Designing a nanobody against a Streptomyces ABC transporter ATP-binding protein

A glutamate on a loop is the landmark of this site, and the starting nanobody meets it with framework, CDR2 and CDR3 alike. Aspartates lie close by, next to a hydrophobic patch formed largely by helices. The target is an ABC transporter ATP-binding protein from the Streptomyces griseus group.

Target sequence: MDFRCRPGTITALVGASGSGKTTVANLAARLWDVDSGAVRIGGADVRDLGSDRVMGLVTTVHQDVYLFDGTVRFNVTLGRPEATDAEVWAALAAAQCDDMVRALPGGLGHQLADGGSGLSGGQRQRLSIARALLKDSPVLILDEAVAAVDPRTEARIQEALARLVAGRTTVVIAHRLDTVREVDRIVVLAGGAVEAAGTHDELFTTSPTYRALLDTHSTQDVPTV

Starting nanobody: QVQLVESGGGLVQAGGSLRLSCTASGRTISNLGMAWFRQAPGKERDRVSAIRPDGSFTWYHDSVKGRFTISRDNAKNTVYLQMNSLKPEDTAVYYCAASTRIFFSKESDYDYWGQGTQVTVSS

Backbone model:
Amino acid sequence: MDFRCRPGTITALVGASGSGKTTVANLAARLWDVDSGAVRIGGADVRDLGSDRVMGLVTTVHQDVYLFDGTVRFNVTLGRPEATDAEVWAALAAAQCDDMVRALPGGLGHQLADGGSGLSGGQRQRLSIARALLKDSPVLILDEAVAAVDPRTEARIQEALARLVAGRTTVVIAHRLDTVREVDRIVVLAGGAVEAAGTHDELFTTSPTYRALLDTHSTQDVPTV
Amino acid sequence: QVQLVESGGGLVQAGGSLRLSCTASGRTISNLGMAWFRQAPGKERDRVSAIRPDGSFTWYHDSVKGRFTISRDNAKNTVYLQMNSLKPEDTAVYYCAASTRIFFSKESDYDYWGQGTQVTVSS
Repeated sequence: MDFRCRPGTITALVGASGSGKTTVANLAARLWDVDSGAVRIGGADVRDLGSDRVMGLVTTVHQDVYLFDGTVRFNVTLGRPEATDAEVWAALAAAQCDDMVRALPGGLGHQLADGGSGLSGGQRQRLSIARALLKDSPVLILDEAVAAVDPRTEARIQEALARLVAGRTTVVIAHRLDTVREVDRIVVLAGGAVEAAGTHDELFTTSPTYRALLDTHSTQDVPTV
Repeated sequence: QVQLVESGGGLVQAGGSLRLSCTASGRTISNLGMAWFRQAPGKERDRVSAIRPDGSFTWYHDSVKGRFTISRDNAKNTVYLQMNSLKPEDTAVYYCAASTRIFFSKESDYDYWGQGTQVTVSS
């Protein structure tokens, strides 16, 4: 069974804990079809792909943000070291964190250490979104988790993510199933393989595994309305 | 910060059409998810339709699929709801709402709300 993420669409990966959602998302990123602009899951051996080419086409936004020892500028420009200060500030503004960086001693030259431990989780997350915006890859893998933060900070992160997702082919690792009603396609994983794919309405009718996932999440941590 | 103003409501006979508009001020809607909600007398407010910031995805409640069309014109900072083949059951106050979230399936995901416009469909 071939599965494809069409260009400019959002595909959610769902499955029970331990179903391989993150592994499959990373493999799907390596199967990007440059001719069609689609991501394909199945059939192809990822060991045959050139890793440098794949890494230039794909950006992953992780739940756990890692910042390197170095300046804010260094961290934001990892995917585009040649970026100008104007481009860096534009990416920071789009990520809703230019005001935070201007307030840091030295601004773009502010030195980060210990994985960015001097910044809050929400600040680190917005810097990683700026990094992703500046890299500007056609394919985005998004881990759907936001650190527990105050409502104003959460709103800024959500706005930054909306800017990042716009216009890109996006694969979302869904930890909460309320998001599946808003995506173009859902891919159900079981046993490390694609079991079914379709819209919410299609899968609700045709996939017992999908219905079971909805029941489990609705009793635990996914509000459905 | 964002003010949403609905217009285009009114009285219409069953089978007729109306086009609702929602114009935003104070902020561009180009990065906001937009939706129409409705609340009939004595009922809870329900989401009728939704649209992504770039217009690439639209959603419709089953009761309106094929009859209603949501669209947006980001240059005019306006979202529309074209309502065709109207039924008395469509009688409600219609609200425009906007969200900063990338996923906005629930009423609680919407940060900004208009005051609403009345739509009355007579038989």

All structures and outcomes here come from computer prediction, not laboratory measurement.

That glutamate, the target's Glu182, begins in a salt bridge with binder Arg47, while binder Arg52 and Lys65 pair with target Asp184 and Asp201. CDR3 covers the hydrophobic patch. Each trial alters the parent sequence, meaning the best design so far, and is compared with it.

Trial 1. Binder Asn31 changes to Thr in CDR1, with Phe103 to Leu and Phe104 to Tyr in CDR3. Asn31 rests against target Arg163, Phe103 sits among target Ile10, Val172, Thr179 and Val183, and Phe104 grazes Glu182. Predicted binding is greatly reduced, and the nanobody cannot be placed reliably. Leucine may fill the hydrophobic patch less well than a ring, but the changes are not tested separately.

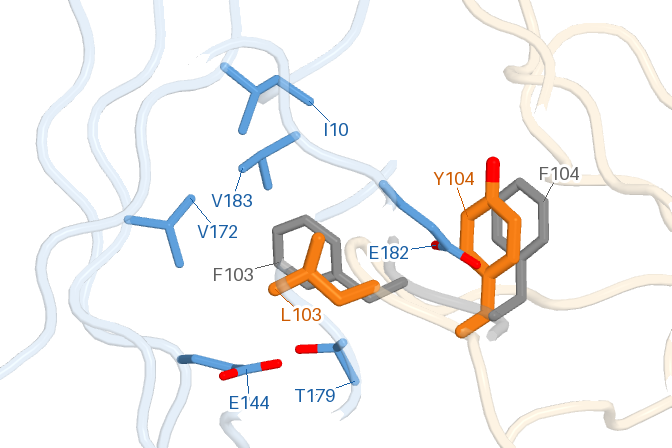
Phe103 to Leu and Phe104 to Tyr near target Ile10, Val172, Glu182 and Val183, with old side chains gray, new ones orange and target residues blue. Only one of the repeated predictions is pictured each time, with dashes for its possible hydrogen bonds; the text goes by what most predictions agree on, which may be fewer bonds.

Trial 2. In CDR3, Thr100 changes to Glu and Ile102 to Tyr. The threonine lightly touches target Ala155, Gln158, Glu159 and Ala162, and the isoleucine lies against target Leu161, Ala162 and Val165. The modelled interface deteriorates sharply, leaving no dependable contacts. Repulsion from Glu159 and crowding by the larger tyrosine are both plausible causes.

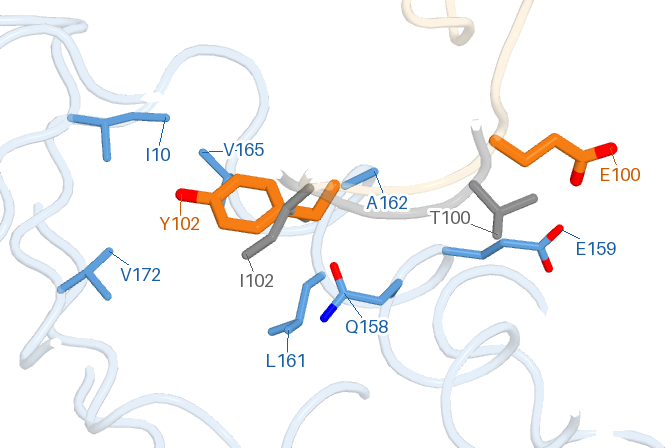
Thr100 to Glu and Ile102 to Tyr, with target Glu159, Leu161, Ala162 and Val165.

Trial 3. Binder Ile102 changes to Leu, at the position facing target Leu161, Ala162 and Val165. Predicted binding is improved, and this variant becomes the parent sequence. Leucine touches the same residues, so the contacts alone do not explain the gain. It is equally large but branches farther from the backbone, which may suit the shape of this helix face.

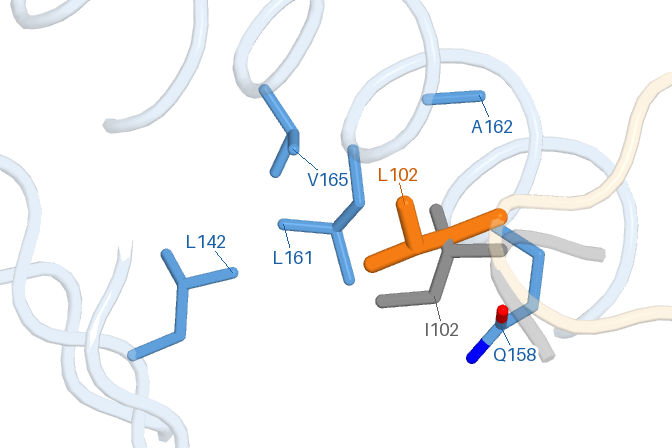
Ile102 to Leu beside target Leu161, Ala162 and Val165.

Trial 4. Binder Leu102, on that same nonpolar helix face, changes to Arg. This is predicted to be very harmful, and no reliable binding arrangement emerges. The likely cost is burying a long, charged side chain against residues that cannot replace the water it gives up.

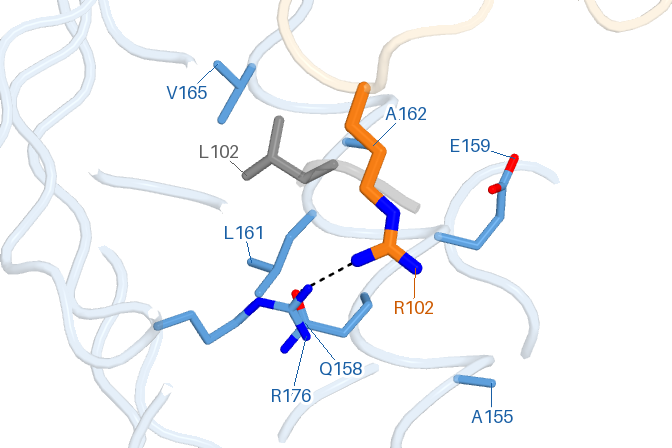
Leu102 to Arg, with target Gln158, Leu161, Ala162 and Val165.

Trial 5. Arg101 in CDR3 changes to Glu. The arginine forms a salt bridge with target Glu154 and leans on target Gln158. Predicted binding is much weaker, with the nanobody's position left uncertain. Reversing the charge probably turns attraction into repulsion along this acidic stretch of helix.

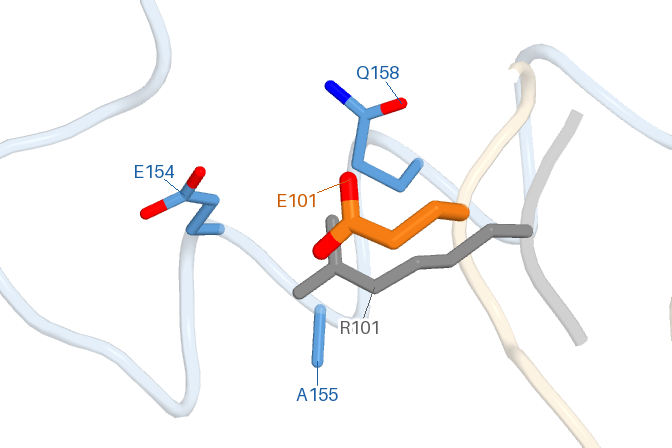
Arg101 to Glu near target Glu154, Ala155 and Gln158.

Trial 6. Binder Asn31 changes to Arg, and Leu102 to Arg. The first contacts target Arg163, the second target Leu161, Ala162 and Val165. Predicted binding is greatly reduced, without a trustworthy model of the complex. Arg102 alone is enough for such a loss in trial 4, so little can be learned about Arg31.

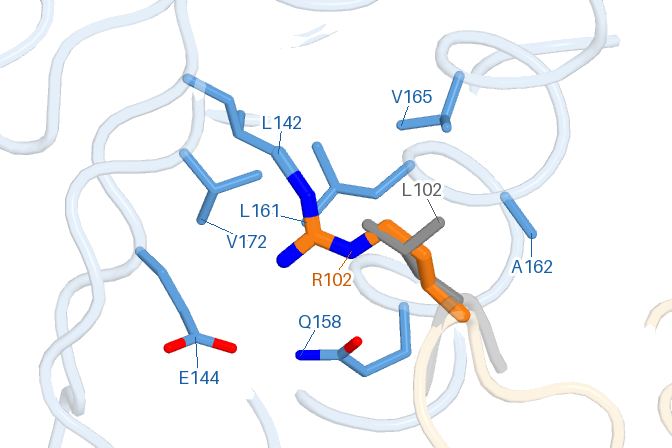
Leu102 to Arg, with target Leu142, Leu161, Val165 and Val172.

Trial 7. The CDR3 changes are Arg101 to Tyr, Phe103 to Trp and Ser105 to Glu. In the parent sequence, Arg101 pairs with target Glu154, Phe103 now contacts target Thr179, Glu182 and Val183, and Ser105 touches Glu182 and makes a backbone hydrogen bond to it. The modelled interface deteriorates severely, and the new contacts cannot be assigned. A lost salt bridge, an oversized ring or an acid beside Glu182 could each contribute.

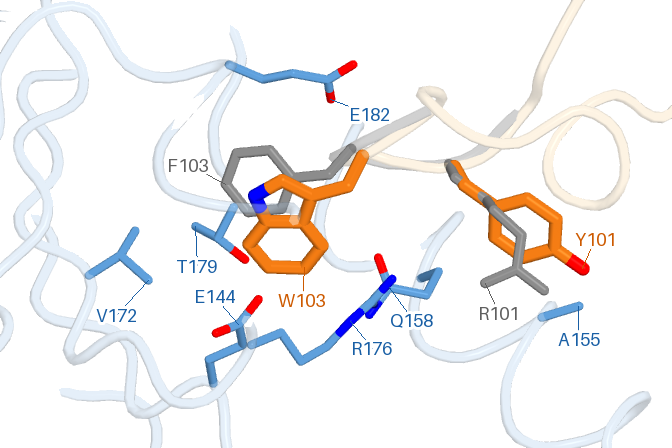
Arg101 to Tyr and Phe103 to Trp, overlaid on the parent's pose near target Gln158, Thr179 and Glu182.

Trial 8. Binder Phe104, whose backbone hydrogen-bonds to target Glu182, changes to Leu. Predicted binding is far weaker, and the nanobody has no well-defined placement. The contacts do not account for this, since leucine offers the same backbone. The ring may instead help hold CDR3 in shape.

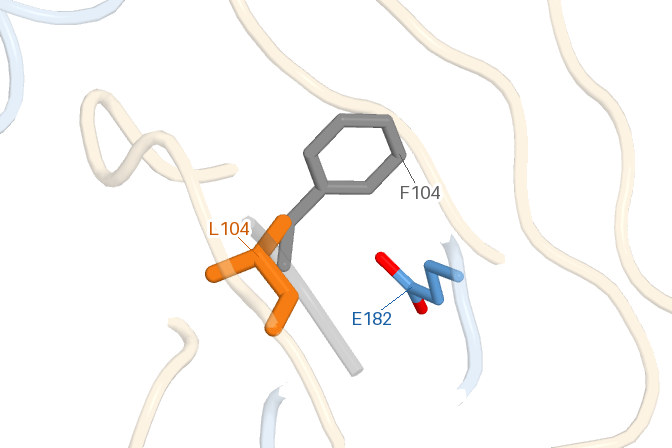
Phe104 to Leu beside target Glu182.

Trial 9. Binder Thr100 changes to Val and Arg101 to Ile. Thr100 rests on target Glu159, while Arg101 engages target Glu154 and Gln158. Together the changes are predicted to be very harmful, giving no credible bound arrangement. Both put hydrocarbon against a polar surface, which may be the trouble, although neither is isolated.

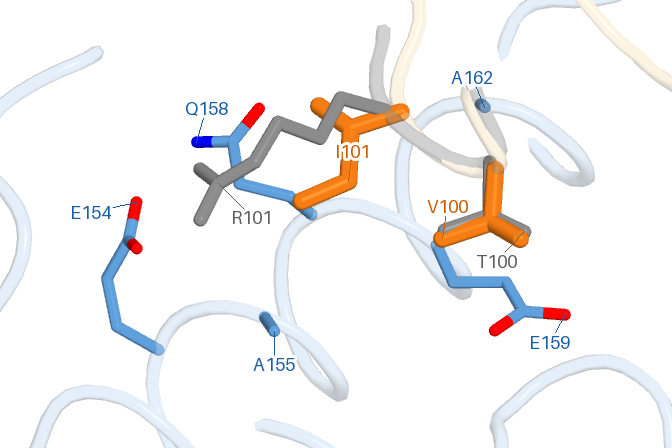
Thr100 to Val and Arg101 to Ile, overlaid on the parent's pose near target Glu154, Gln158 and Glu159.

Trial 10. Binder Asn31 changes to Leu, Arg101 to Leu and Phe104 to Met. Their main target partners are Arg163, Glu154 and Glu182, respectively. Predicted binding is sharply reduced, and the complex is too uncertain to interpret. Trials 5 and 8 make the loss of Arg101 or Phe104 a reasonable suspect, though they use different replacements.

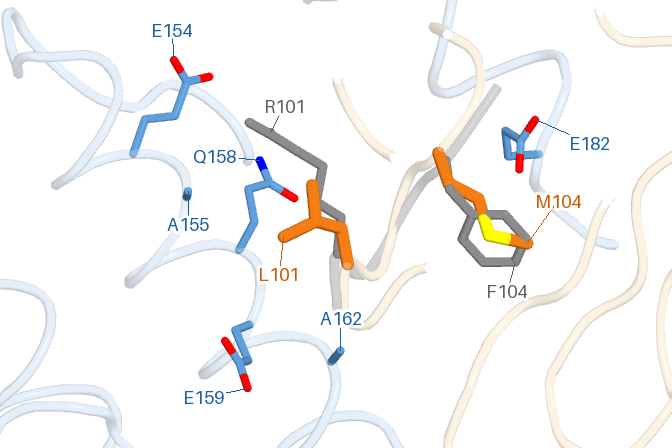
Arg101 to Leu and Phe104 to Met, with target Glu154, Gln158 and Glu182.

Trial 11. Lys106 in CDR3 changes to Arg. The lysine touches target Asp178 and lies near the positive charge of target Arg176. Predicted binding is essentially unchanged, so the parent sequence keeps lysine. Arginine forms a salt bridge with Asp178 but also presses against Arg176, and the attraction and repulsion may cancel.

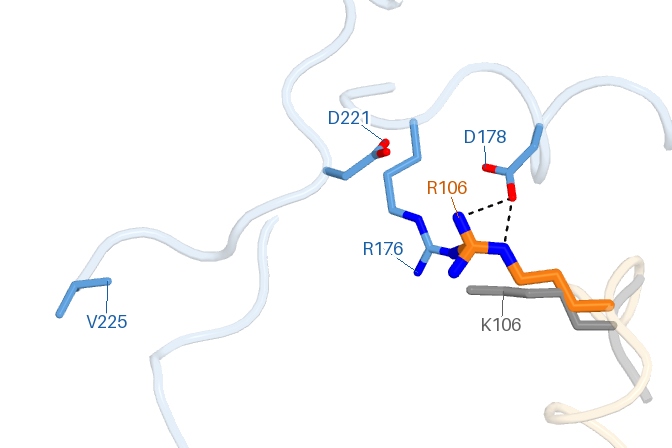
Lys106 to Arg near target Arg176 and Asp178.

Trial 12. Ser56 changes to Lys in CDR2, and Ser105 to Arg in CDR3. Ser56 has no persistent target contact, whereas Ser105 sits against target Glu182. The modelled interface improves, and both changes enter the parent sequence. Lys56 only brushes target Asp184. Arg105 stays on Glu182 and forms a salt bridge with target Asp178, despite the nearby target Arg181. Binder Trp59 gains contact with Glu182 and Leu102 gains a backbone hydrogen bond to target Gln158, while the Arg101 salt bridge and Phe104 hydrogen bond disappear. The new charge pair is a plausible explanation, but neither change is tested alone.

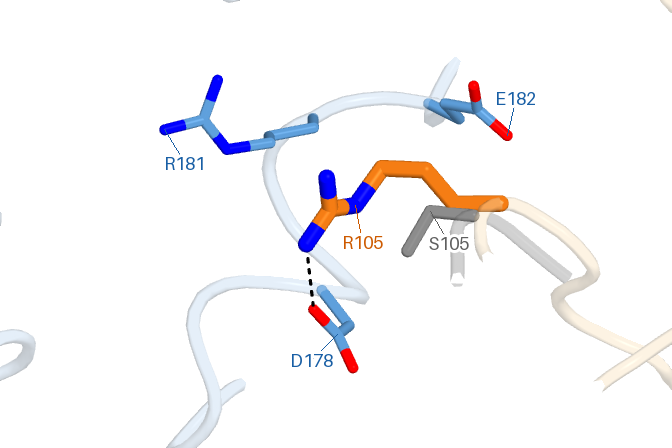
Ser105 to Arg, with target Asp178, Arg181 and Glu182.

Trial 13. Binder Lys56 changes back to Ser, and Thr100 to Leu. Lys56 skims target Asp184, and Thr100 lies against target Glu159. Predicted binding is weaker. Both new residues keep those contacts, but binder Phe57 loses target Val183 and binder Trp59 loses Glu182. A bulkier residue at position 100 may nudge the nanobody out of place, though removing the lysine could also matter.

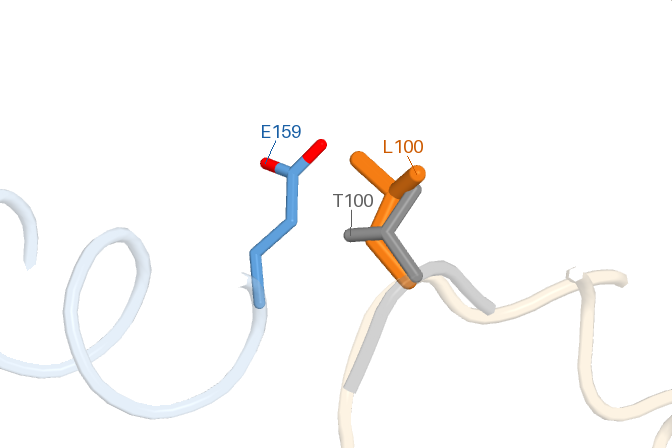
Thr100 to Leu beside target Glu159.

Trial 14. Phe57 in CDR2 changes to Leu. Its ring lies across target Glu182, Val183 and Asp184. The change is predicted to be harmful. Leucine reaches only Val183. Although binder Phe103 gains contact with Glu182, Trp59 loses it, Asn31 leaves target Arg163, and the Arg105 salt bridge breaks. The broad ring seems to steady the nanobody on this loop.

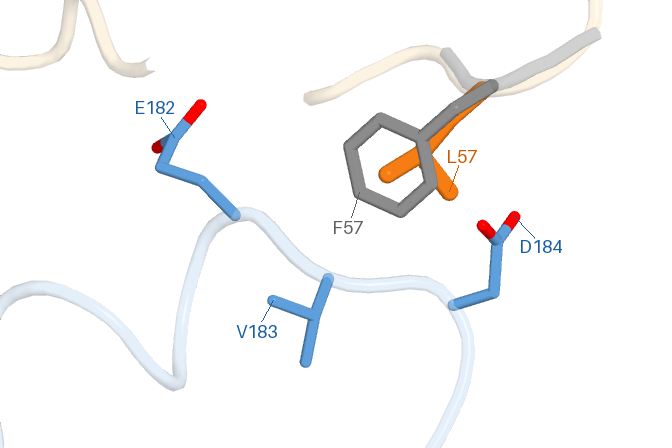
Phe57 to Leu, with target Glu182, Val183 and Asp184.

Trial 15. Binder Asn31 changes to Asp, Lys56 to Ser and Thr100 to Gly. Asn31 contacts target Arg163, Lys56 grazes target Asp184, and Thr100 rests on target Glu159. Predicted binding is stronger, and all three changes are kept. Asp31 has no lasting contact, Ser56 still grazes Asp184, and Gly100 only skims target Gln158, Glu159 and Ala162. Binder Phe57 loses Asp184, Leu102 loses a hydrogen bond to Gln158, and binder Asp111 approaches the like-charged Glu159. These contacts do not explain the gain. Since trial 13 also restores Ser56, the contrast suggests a benefit from less bulk at position 100, from Asp31, or from both.

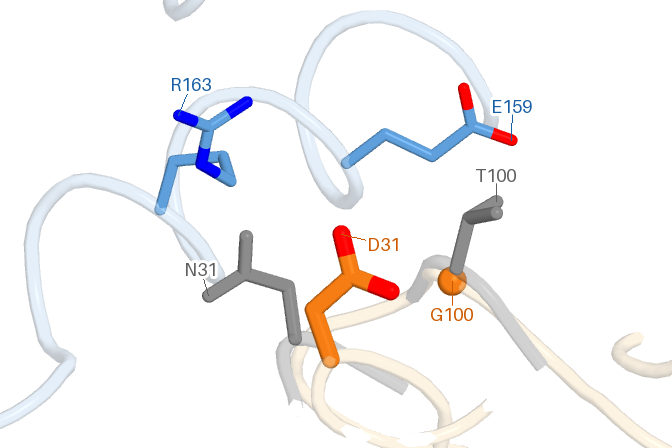
Asn31 to Asp and Thr100 to Gly near target Glu159 and Arg163.

The design from trial 15 is the best overall, with predicted binding much stronger than at the start. It carries Asn31 to Asp, Thr100 to Gly, Ile102 to Leu and Ser105 to Arg.

Final nanobody: QVQLVESGGGLVQAGGSLRLSCTASGRTISDLGMAWFRQAPGKERDRVSAIRPDGSFTWYHDSVKGRFTISRDNAKNTVYLQMNSLKPEDTAVYYCAASGRLFFRKESDYDYWGQGTQVTVSS

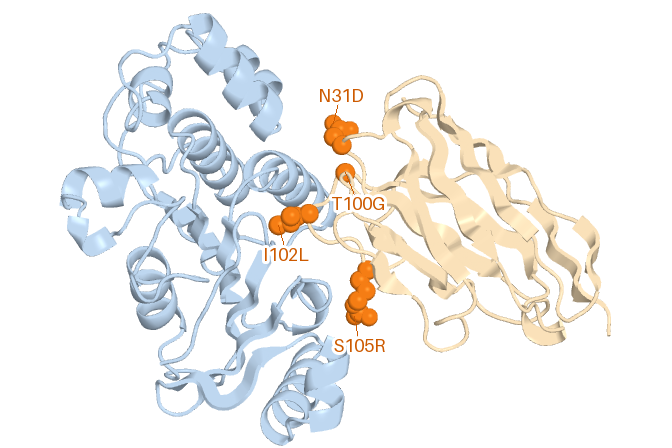
The final complex, with the target pale blue, the binder pale orange and side chains that differ from the start as orange spheres.

Against this target, the predictions favor a closely fitted hydrophobic center in CDR3. In the confidently modelled final complex, binder Leu102 covers target Leu161, Ala162 and Val165, while binder Phe103 meets target Val146, Thr179, Val180 and Val183. Both make backbone hydrogen bonds with target Gln158 in this model. Position 102 prefers leucine to isoleucine and tolerates arginine poorly. Phenylalanine is favored over leucine at binder position 57, on the Glu182 loop, and at 104, where it may support CDR3.

Around that center, the predictions favor positive side chains facing the target's acids: binder Arg47, Arg52, Lys65 and Arg105 pair with Glu182, Asp184, Asp201 and Asp178, respectively, although the first three are never varied. They also favor keeping binder Arg101, even though its salt bridge does not persist. They argue against an acid at 101, buried charge at 102, leucine in place of the aromatic rings and, more tentatively, added bulk at 100.